The starting design is a 64-residue minibinder that lies along the strands of a CsgH-like domain-containing protein from Pontibacter. All structures and binding outcomes described here are computed, not measured.

Target: MNLLLLMCLATIVFAGQQTQATPYDARIETEWQDGRLQISNVFENNSPGKANFTYKFRCSRQGRSGTSTTSQAGAFQAAPGQTVTLSQTTVSVSPADDLRLHLDVFRDGKPVATATYSSGQE

Starting design: MNKFSLTVDFEHPDGTVERFEKEIEVDGKPVRIPPRIIFEDGSKLIIIIEIDENGLVNVTIERE

Predicted structure:
């Protein structure tokens, strides 16, 4: 007679009513290609509603020859369940460069998703 | 009407900064912005912006 599992299940169900859904997901996908880094900014709308979004993407490269900072911004729509590639960026990167990427996605001017990447193959 | 904007700030080792800015309307037509080369003292920065028929933005930034 071991119904402690049933009591644990009730506890899990009670705690499980707290949603773990990530209604908006942002990610940075990278691929190295012959001394170039290809960067894809990707957004996924896991919410039940279609919405309008904006994004900002910053790419900071620091190296011996100087520092560059690039900023991209745009608007897009995403339907429920849609995965959207927001932009692709290809940068020439020396092995000694420090590269930092930052993607923010906004709805109604408020941040709803973010992603970062740092050189060193996170 | 959707807009895409790009800003590039390049800081040289001596602290001088060069800036490139471009804003493009994304309206479903393919776009290719001609290469931009920024010269300072023989250095080159090549910036290519392409937008395909699906509205996907491709940016290439190369330093020579």
């Amino acid at each position: 007679m071991n119904l402690l599992l049933l009591m644990c299940l009730a506890t899990i169900v009670f705690a499980g009513q707290q949603t773990q859904a990530t209604p908006y997901d942002a990610r940075i996908e990278t691929e190295w290609q012959d001394g170039r880094l290809q960067i894809s900014n990707v957004f996924e709308n896991n919410s039940p509603g279609k919405a309008n979004f904006t994004y900002k993407f910053r790419c900071s490269r620091q190296g011996r020859s100087g520092t560059s900072t690039t900023s991209q911004a745009g608007a897009f729509q995403a339907a429920p369940g849609q995965t959207v590639t927001l932009s692709q960026t290809t940068v020439s990167v020396s092995p000694a460069d420090d590269l930092r990427l930052h993607l923010d996605v906004f709805r109604d001017g408020k941040p709803v998703a973010t992603a970062t990447y740092s050189s060193g193959q996170e | 009407m959707n807009k895409f904007s790009l800003t590039v700030d390049f800081e040289h080792p001596d602290g001088t900064v060069e800036r490139f800015e471009k804003e493009i309307e994304v309206d479903g037509k393919p776009v290719r912005i001609p290469p931009r080369i920024i010269f300072e003292d023989g250095s080159k920065l090549i910036i290519i912006i392409e937008i395909d028929e699906n509205g996907l933005v491709n940016v290439t930034i190369e330093r020579e």

Two binder strands pair with the target through backbone hydrogen bonds. Strand 1 uses S5, T7, D9 and E11 to bond to target A73, S71, T69 and T67, while strand 5 uses V57, V59 and I61 to bond to target Q88, T90 and S92. Each round mutates the baseline, the best design so far.

Round 1 introduces D9E, in the backbone pairing with target T69, and N58T, which grazes target Q88. Predicted affinity is about the same, and the baseline stays. Both contacts persist, as might be expected where side chains contribute little.

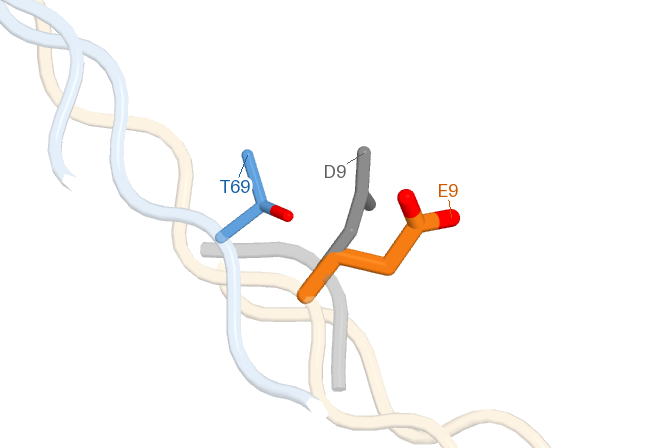
D9E beside target T69, with the old side chain gray, the new one orange and target residues blue. Dashes in these pictures mark polar contacts in a single prediction; a bond that most other predictions lack is treated as absent in the text.

Round 2 combines L56F, I61N and E62K on strand 5. L56 rests against target T85, S87 and Q88, I61 against T70 and V91, and E62 forms a salt bridge with R36. The design ranks worse. F56 keeps its neighbors, but N61 retains only backbone bonds, and K62 puts a positive charge beside target R36. Lost packing and charge repulsion are both plausible causes.

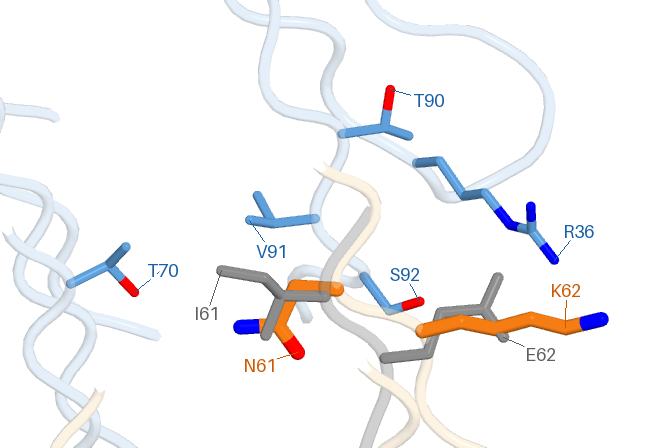
I61N and E62K with target R36, T70, T90, V91 and S92.

Round 3 tests K3L, which brushes target A73 to A75, and R63Q, where the arginine hydrogen-bonds to target S65 but lies near the like-charged target R61. This design is more likely to bind, by the model, and becomes the baseline. L3 remains peripheral, whereas Q63 hydrogen-bonds to target R61, S65 and S92. Replacing repulsion with a hydrogen bond probably helps, though the mutations are not separated.

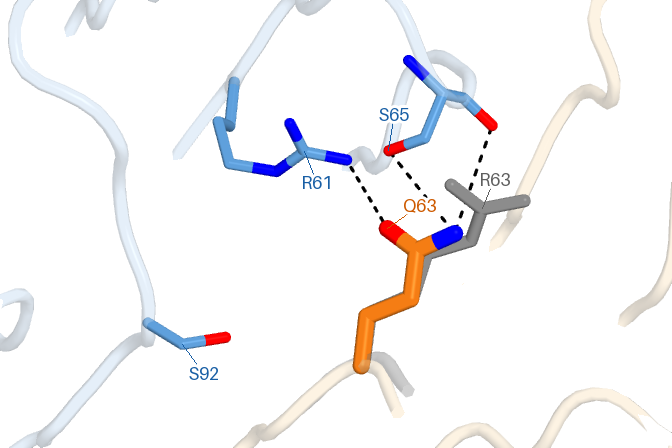
R63Q with target R61, S65 and S92.

In round 4, D9E, paired with target T69, returns alongside P35V and T60I. P35 has no stable target contact, and T60 only skims target T90. The combination is computed to be favorable, and all three are carried forward. No new contact explains the gain. Since D9E made little difference in round 1, one of the others may be responsible, perhaps because valine and isoleucine suit strands.

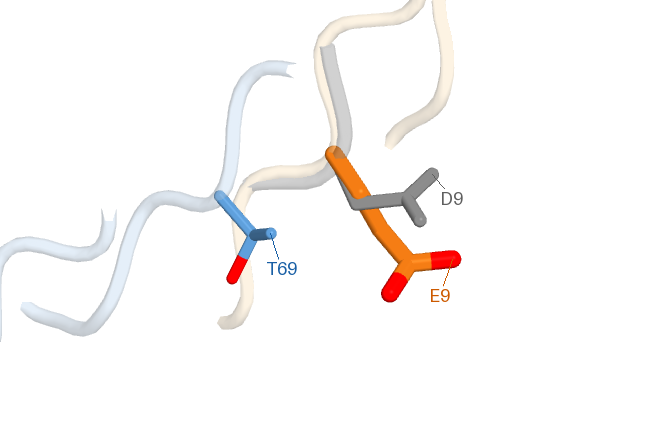
D9E next to target T69.

Round 5 applies I61T, E62D and Q63M, altering the packing against target T70, the salt bridge to R36 and the hydrogen bonds to R61, S65 and S92. Predicted affinity is lower. D62 preserves the bridge, but T61 loses target T70 and the backbone bond to S92, and methionine cannot reproduce the glutamine's side-chain bonds. The cost therefore probably lies at position 61 or 63.

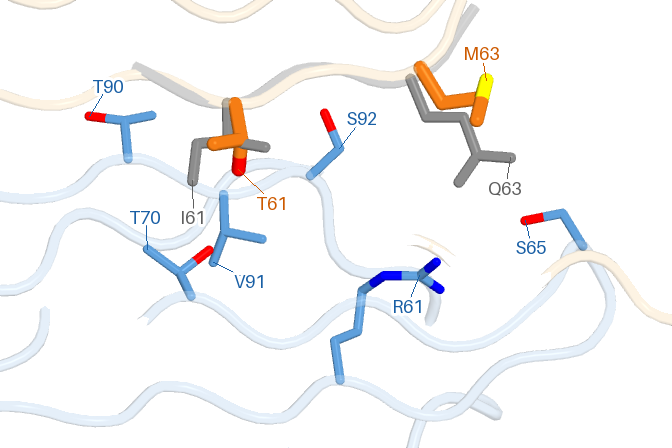
I61T and Q63M with target R61, S65, T70, T90, V91 and S92.

Round 6 makes L6Y, against target Q72; I37F, on strand 3 with no regular target contact; and L56R, against target T85. The calculation strongly disfavors the set. Y6 reaches target T70 as well as Q72, R56 scarcely meets T85, and binder Q63 loses its bond to target S65. The larger rings may crowd the fold or interface, but no single cause is established.

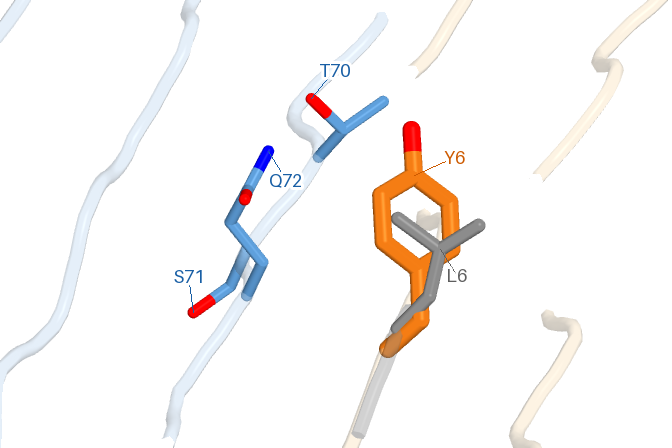
L6Y with target T70, S71 and Q72.

Round 7 brings together P13A, L56F and N58Y. The loop residue P13 lies against target S65 and G66, L56 against T85, and N58 lightly against Q88 and T89. The result ranks worse. A13 trades packing for a backbone bond to target S65, Y58 settles against Q88, and F56 largely lets go of T85. Binder Q63 again loses its S65 bond, so the new contacts may not repay the losses.

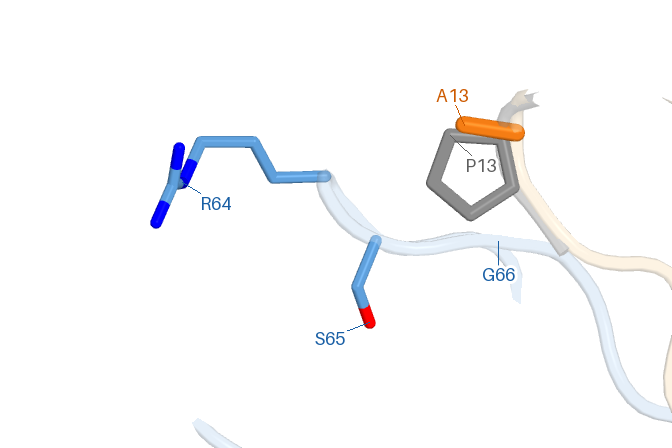
P13A with target R64, S65 and G66.

Round 8 pairs N2R, which just reaches target A75, with F4L, whose original ring rests on target Q72. The design is much less likely to bind, by the model. R2 hydrogen-bonds to the backbone of target A75, but L4 leaves Q72 and only grazes Y55 and A73. Losing the flat aromatic surface is the likelier explanation.

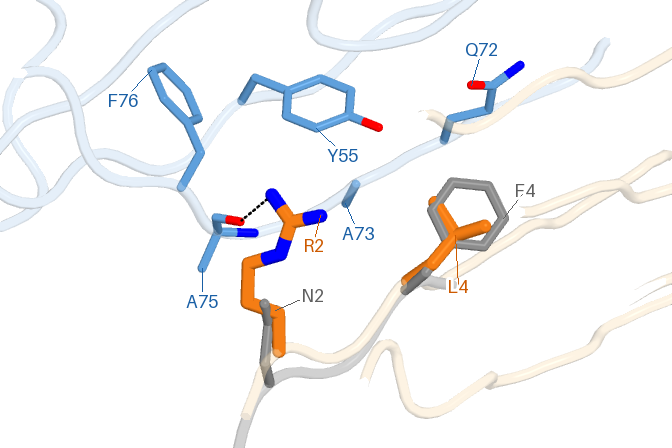
F4L and N2R with target Y55, Q72, A73, A75 and F76.

The mutations in round 9 are E11G, in the pairing with target T67, and L56I, beside target T85. They are computed to be unfavorable. G11 keeps the backbone bond, yet neighboring F10 loses target G66 and S68, and I56 makes no lasting contact. Flexible glycine may loosen the strand, and branched isoleucine may not reach where leucine does.

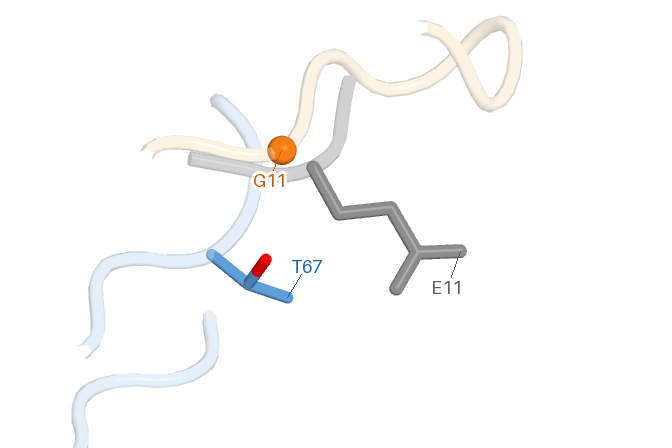
E11G beside target T67.

Round 10 tries I61R, at the contact with target T70, and E62V, at the salt bridge to target R36. The pair ranks far worse. The new arginine hydrogen-bonds to target C59, S68 and T70, but the backbone bond to S92 disappears and V62 leaves R36 behind. Confining a charge near the target's own R61 while giving up the bridge probably outweighs the added bonds.

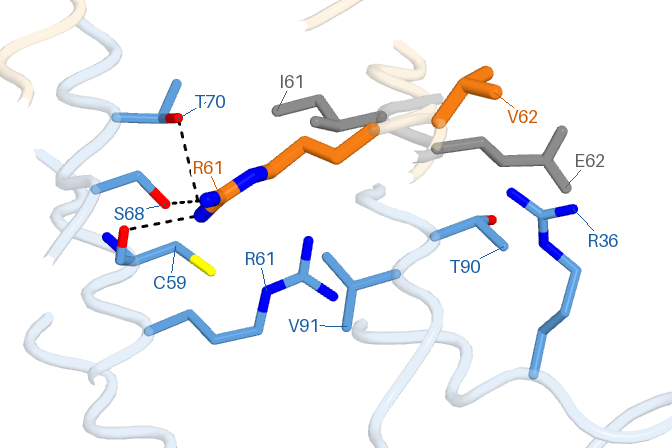
I61R and E62V with target R36, C59, R61, S68, T70, T90 and V91.

Round 11 introduces L3R, at the fringe near target A73 to A75; P13K, against S65 and G66; and I61K, against T70. Predicted affinity is much lower. R3 and K13 make only glancing contact, while K61 touches target T70 and V91 and hydrogen-bonds to S68 and T70. Even with E62 retained, added positive charge near target R61 and R64 seems costly.

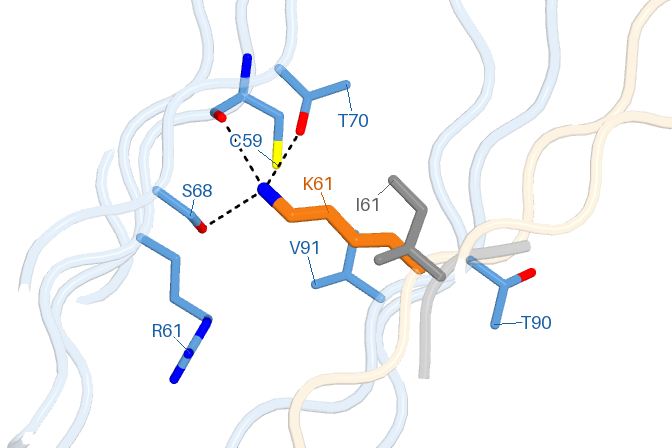
I61K with target C59, R61, S68, T70, T90 and V91.

Round 12 tests E9R, paired with target T69, and P13L, against target S65 and G66. The ranking is essentially unchanged, so the baseline stands. R9 keeps the backbone bond and L13 still leans on S65. Position 9 appears to accept either charge, and proline seems dispensable at 13.

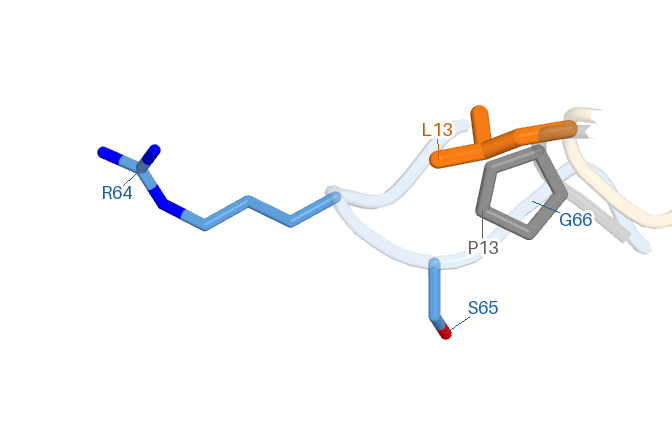
P13L with target R64, S65 and G66.

Round 13 joins V26Q, in a loop with no persistent target contact, to N58T, near target Q88 and T89. The calculation finds little difference, and neither is kept. T58 grazes Q88, and Q26 gains a hydrogen bond to the backbone of target A75, which may be too exposed to water to add much.

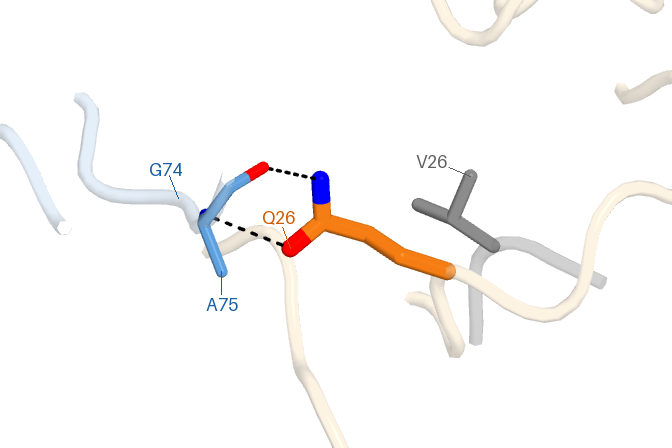
V26Q with target G74 and A75.

Round 14 makes F10Y, whose ring covers target G66, T67 and S68, and E18K, on strand 2 without a stable target contact. Predicted affinity is higher, and both enter the baseline. Y10 keeps the ring contacts and adds a hydrogen bond to the backbone of target S65. Its hydroxyl is the likely source of the gain, although an indirect effect of K18 is possible.

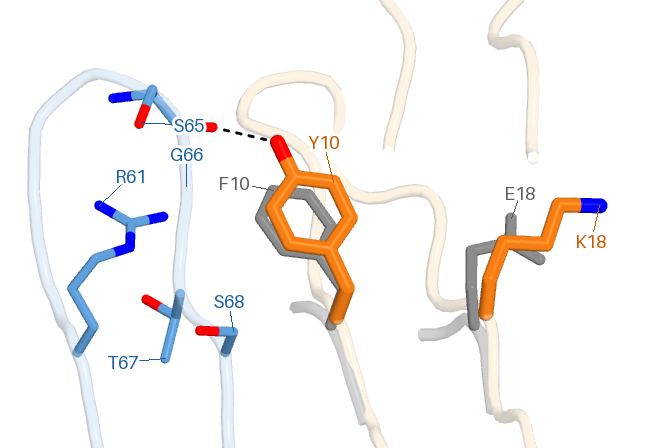
F10Y and E18K with target R61, S65, G66, T67 and S68.

Round 15 applies E9D, paired with target T69, and V59I, which now touches target Q72 and pairs with Q88 and T90. The design ranks about level and is not adopted. The backbone bonds hold, and I59 exchanges target Q72 for T89, apparently an even trade.

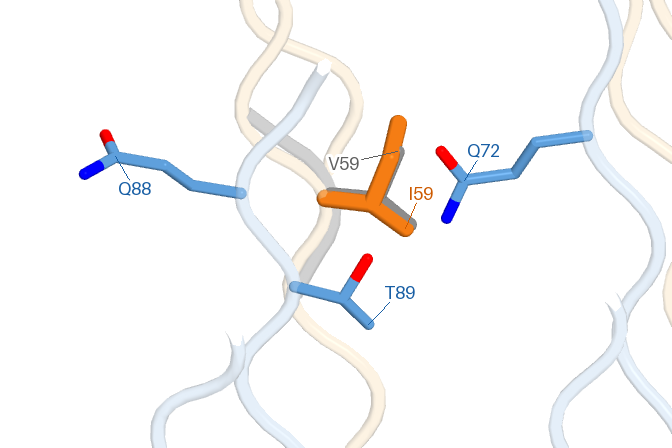
V59I with target Q72, Q88 and T89.

Round 16 combines Y10M, at the ring spanning target S65 to S68, with Q63Y, at the hydrogen bonds to target R61, S65 and S92. The design is less likely to bind, by the model. M10 touches only target S68. Y63 contacts target R61 and V91 and bonds to S68 and S92, but no longer bonds to R61 or S65. Both positions thus release S65, which may explain the decline.

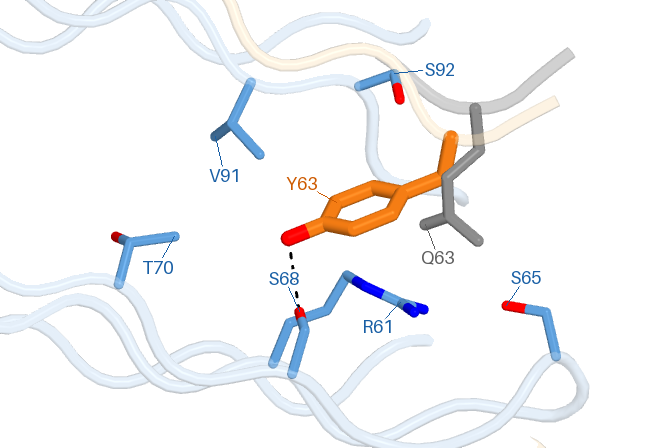
Q63Y with target R61, S65, S68, T70, V91 and S92.

Round 17 tests T7S, paired with target S71; E40P, in a loop without regular target contact; and N58T, near target Q88 and T89. Predicted affinity hardly moves, and the baseline remains. S7 keeps the backbone bond and T58 again grazes Q88, suggesting that these side chains matter little.

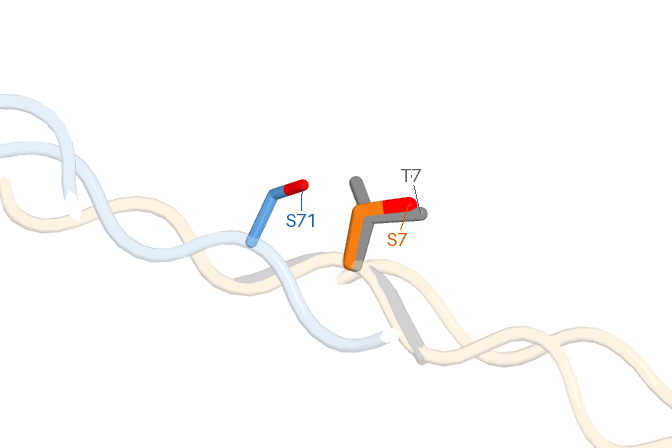
T7S beside target S71.

The best design overall is that of round 14, which carries K3L, D9E, F10Y, E18K, P35V, T60I and R63Q. It ranks far better than the start, and its interface is predicted with confidence.

Final design: MNLFSLTVEYEHPDGTVKRFEKEIEVDGKPVRIPVRIIFEDGSKLIIIIEIDENGLVNVIIEQE

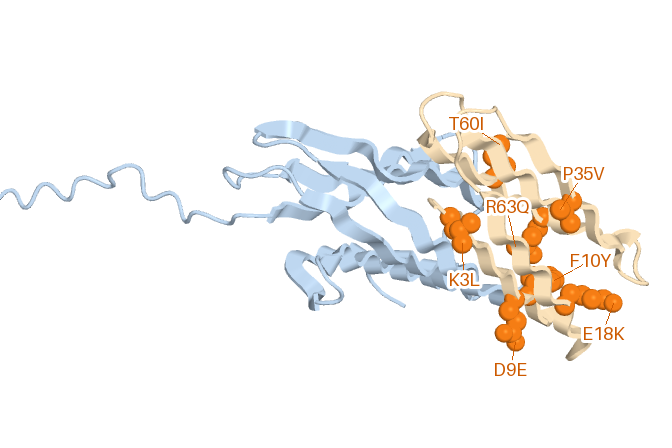
The final complex, with the target pale blue, the binder pale orange and side chains that differ from the start as orange spheres.

For this target, the predictions favor backbone pairing along both T67 to A73 and Q88 to S92. On the binder, they favor an aromatic ring at position 4 against target Q72, tyrosine at 10 across S65 to S68, leucine at 56 by T85, and isoleucine at 61 against T70 and V91. They also favor an acid at 62 opposite target R36, and neutral, hydrogen-bonding glutamine at 63 beside target R61 and S65. Binder positions 7, 9, 58 and 59 tolerate at least conservative changes.

The disfavored designs suggest avoiding polar or charged residues at binder position 61, positive charge at 62 or 63, glycine within the paired strand, and extra bulk at 6 or 37. Because mutations were always tested in groups, each of these preferences is an inference.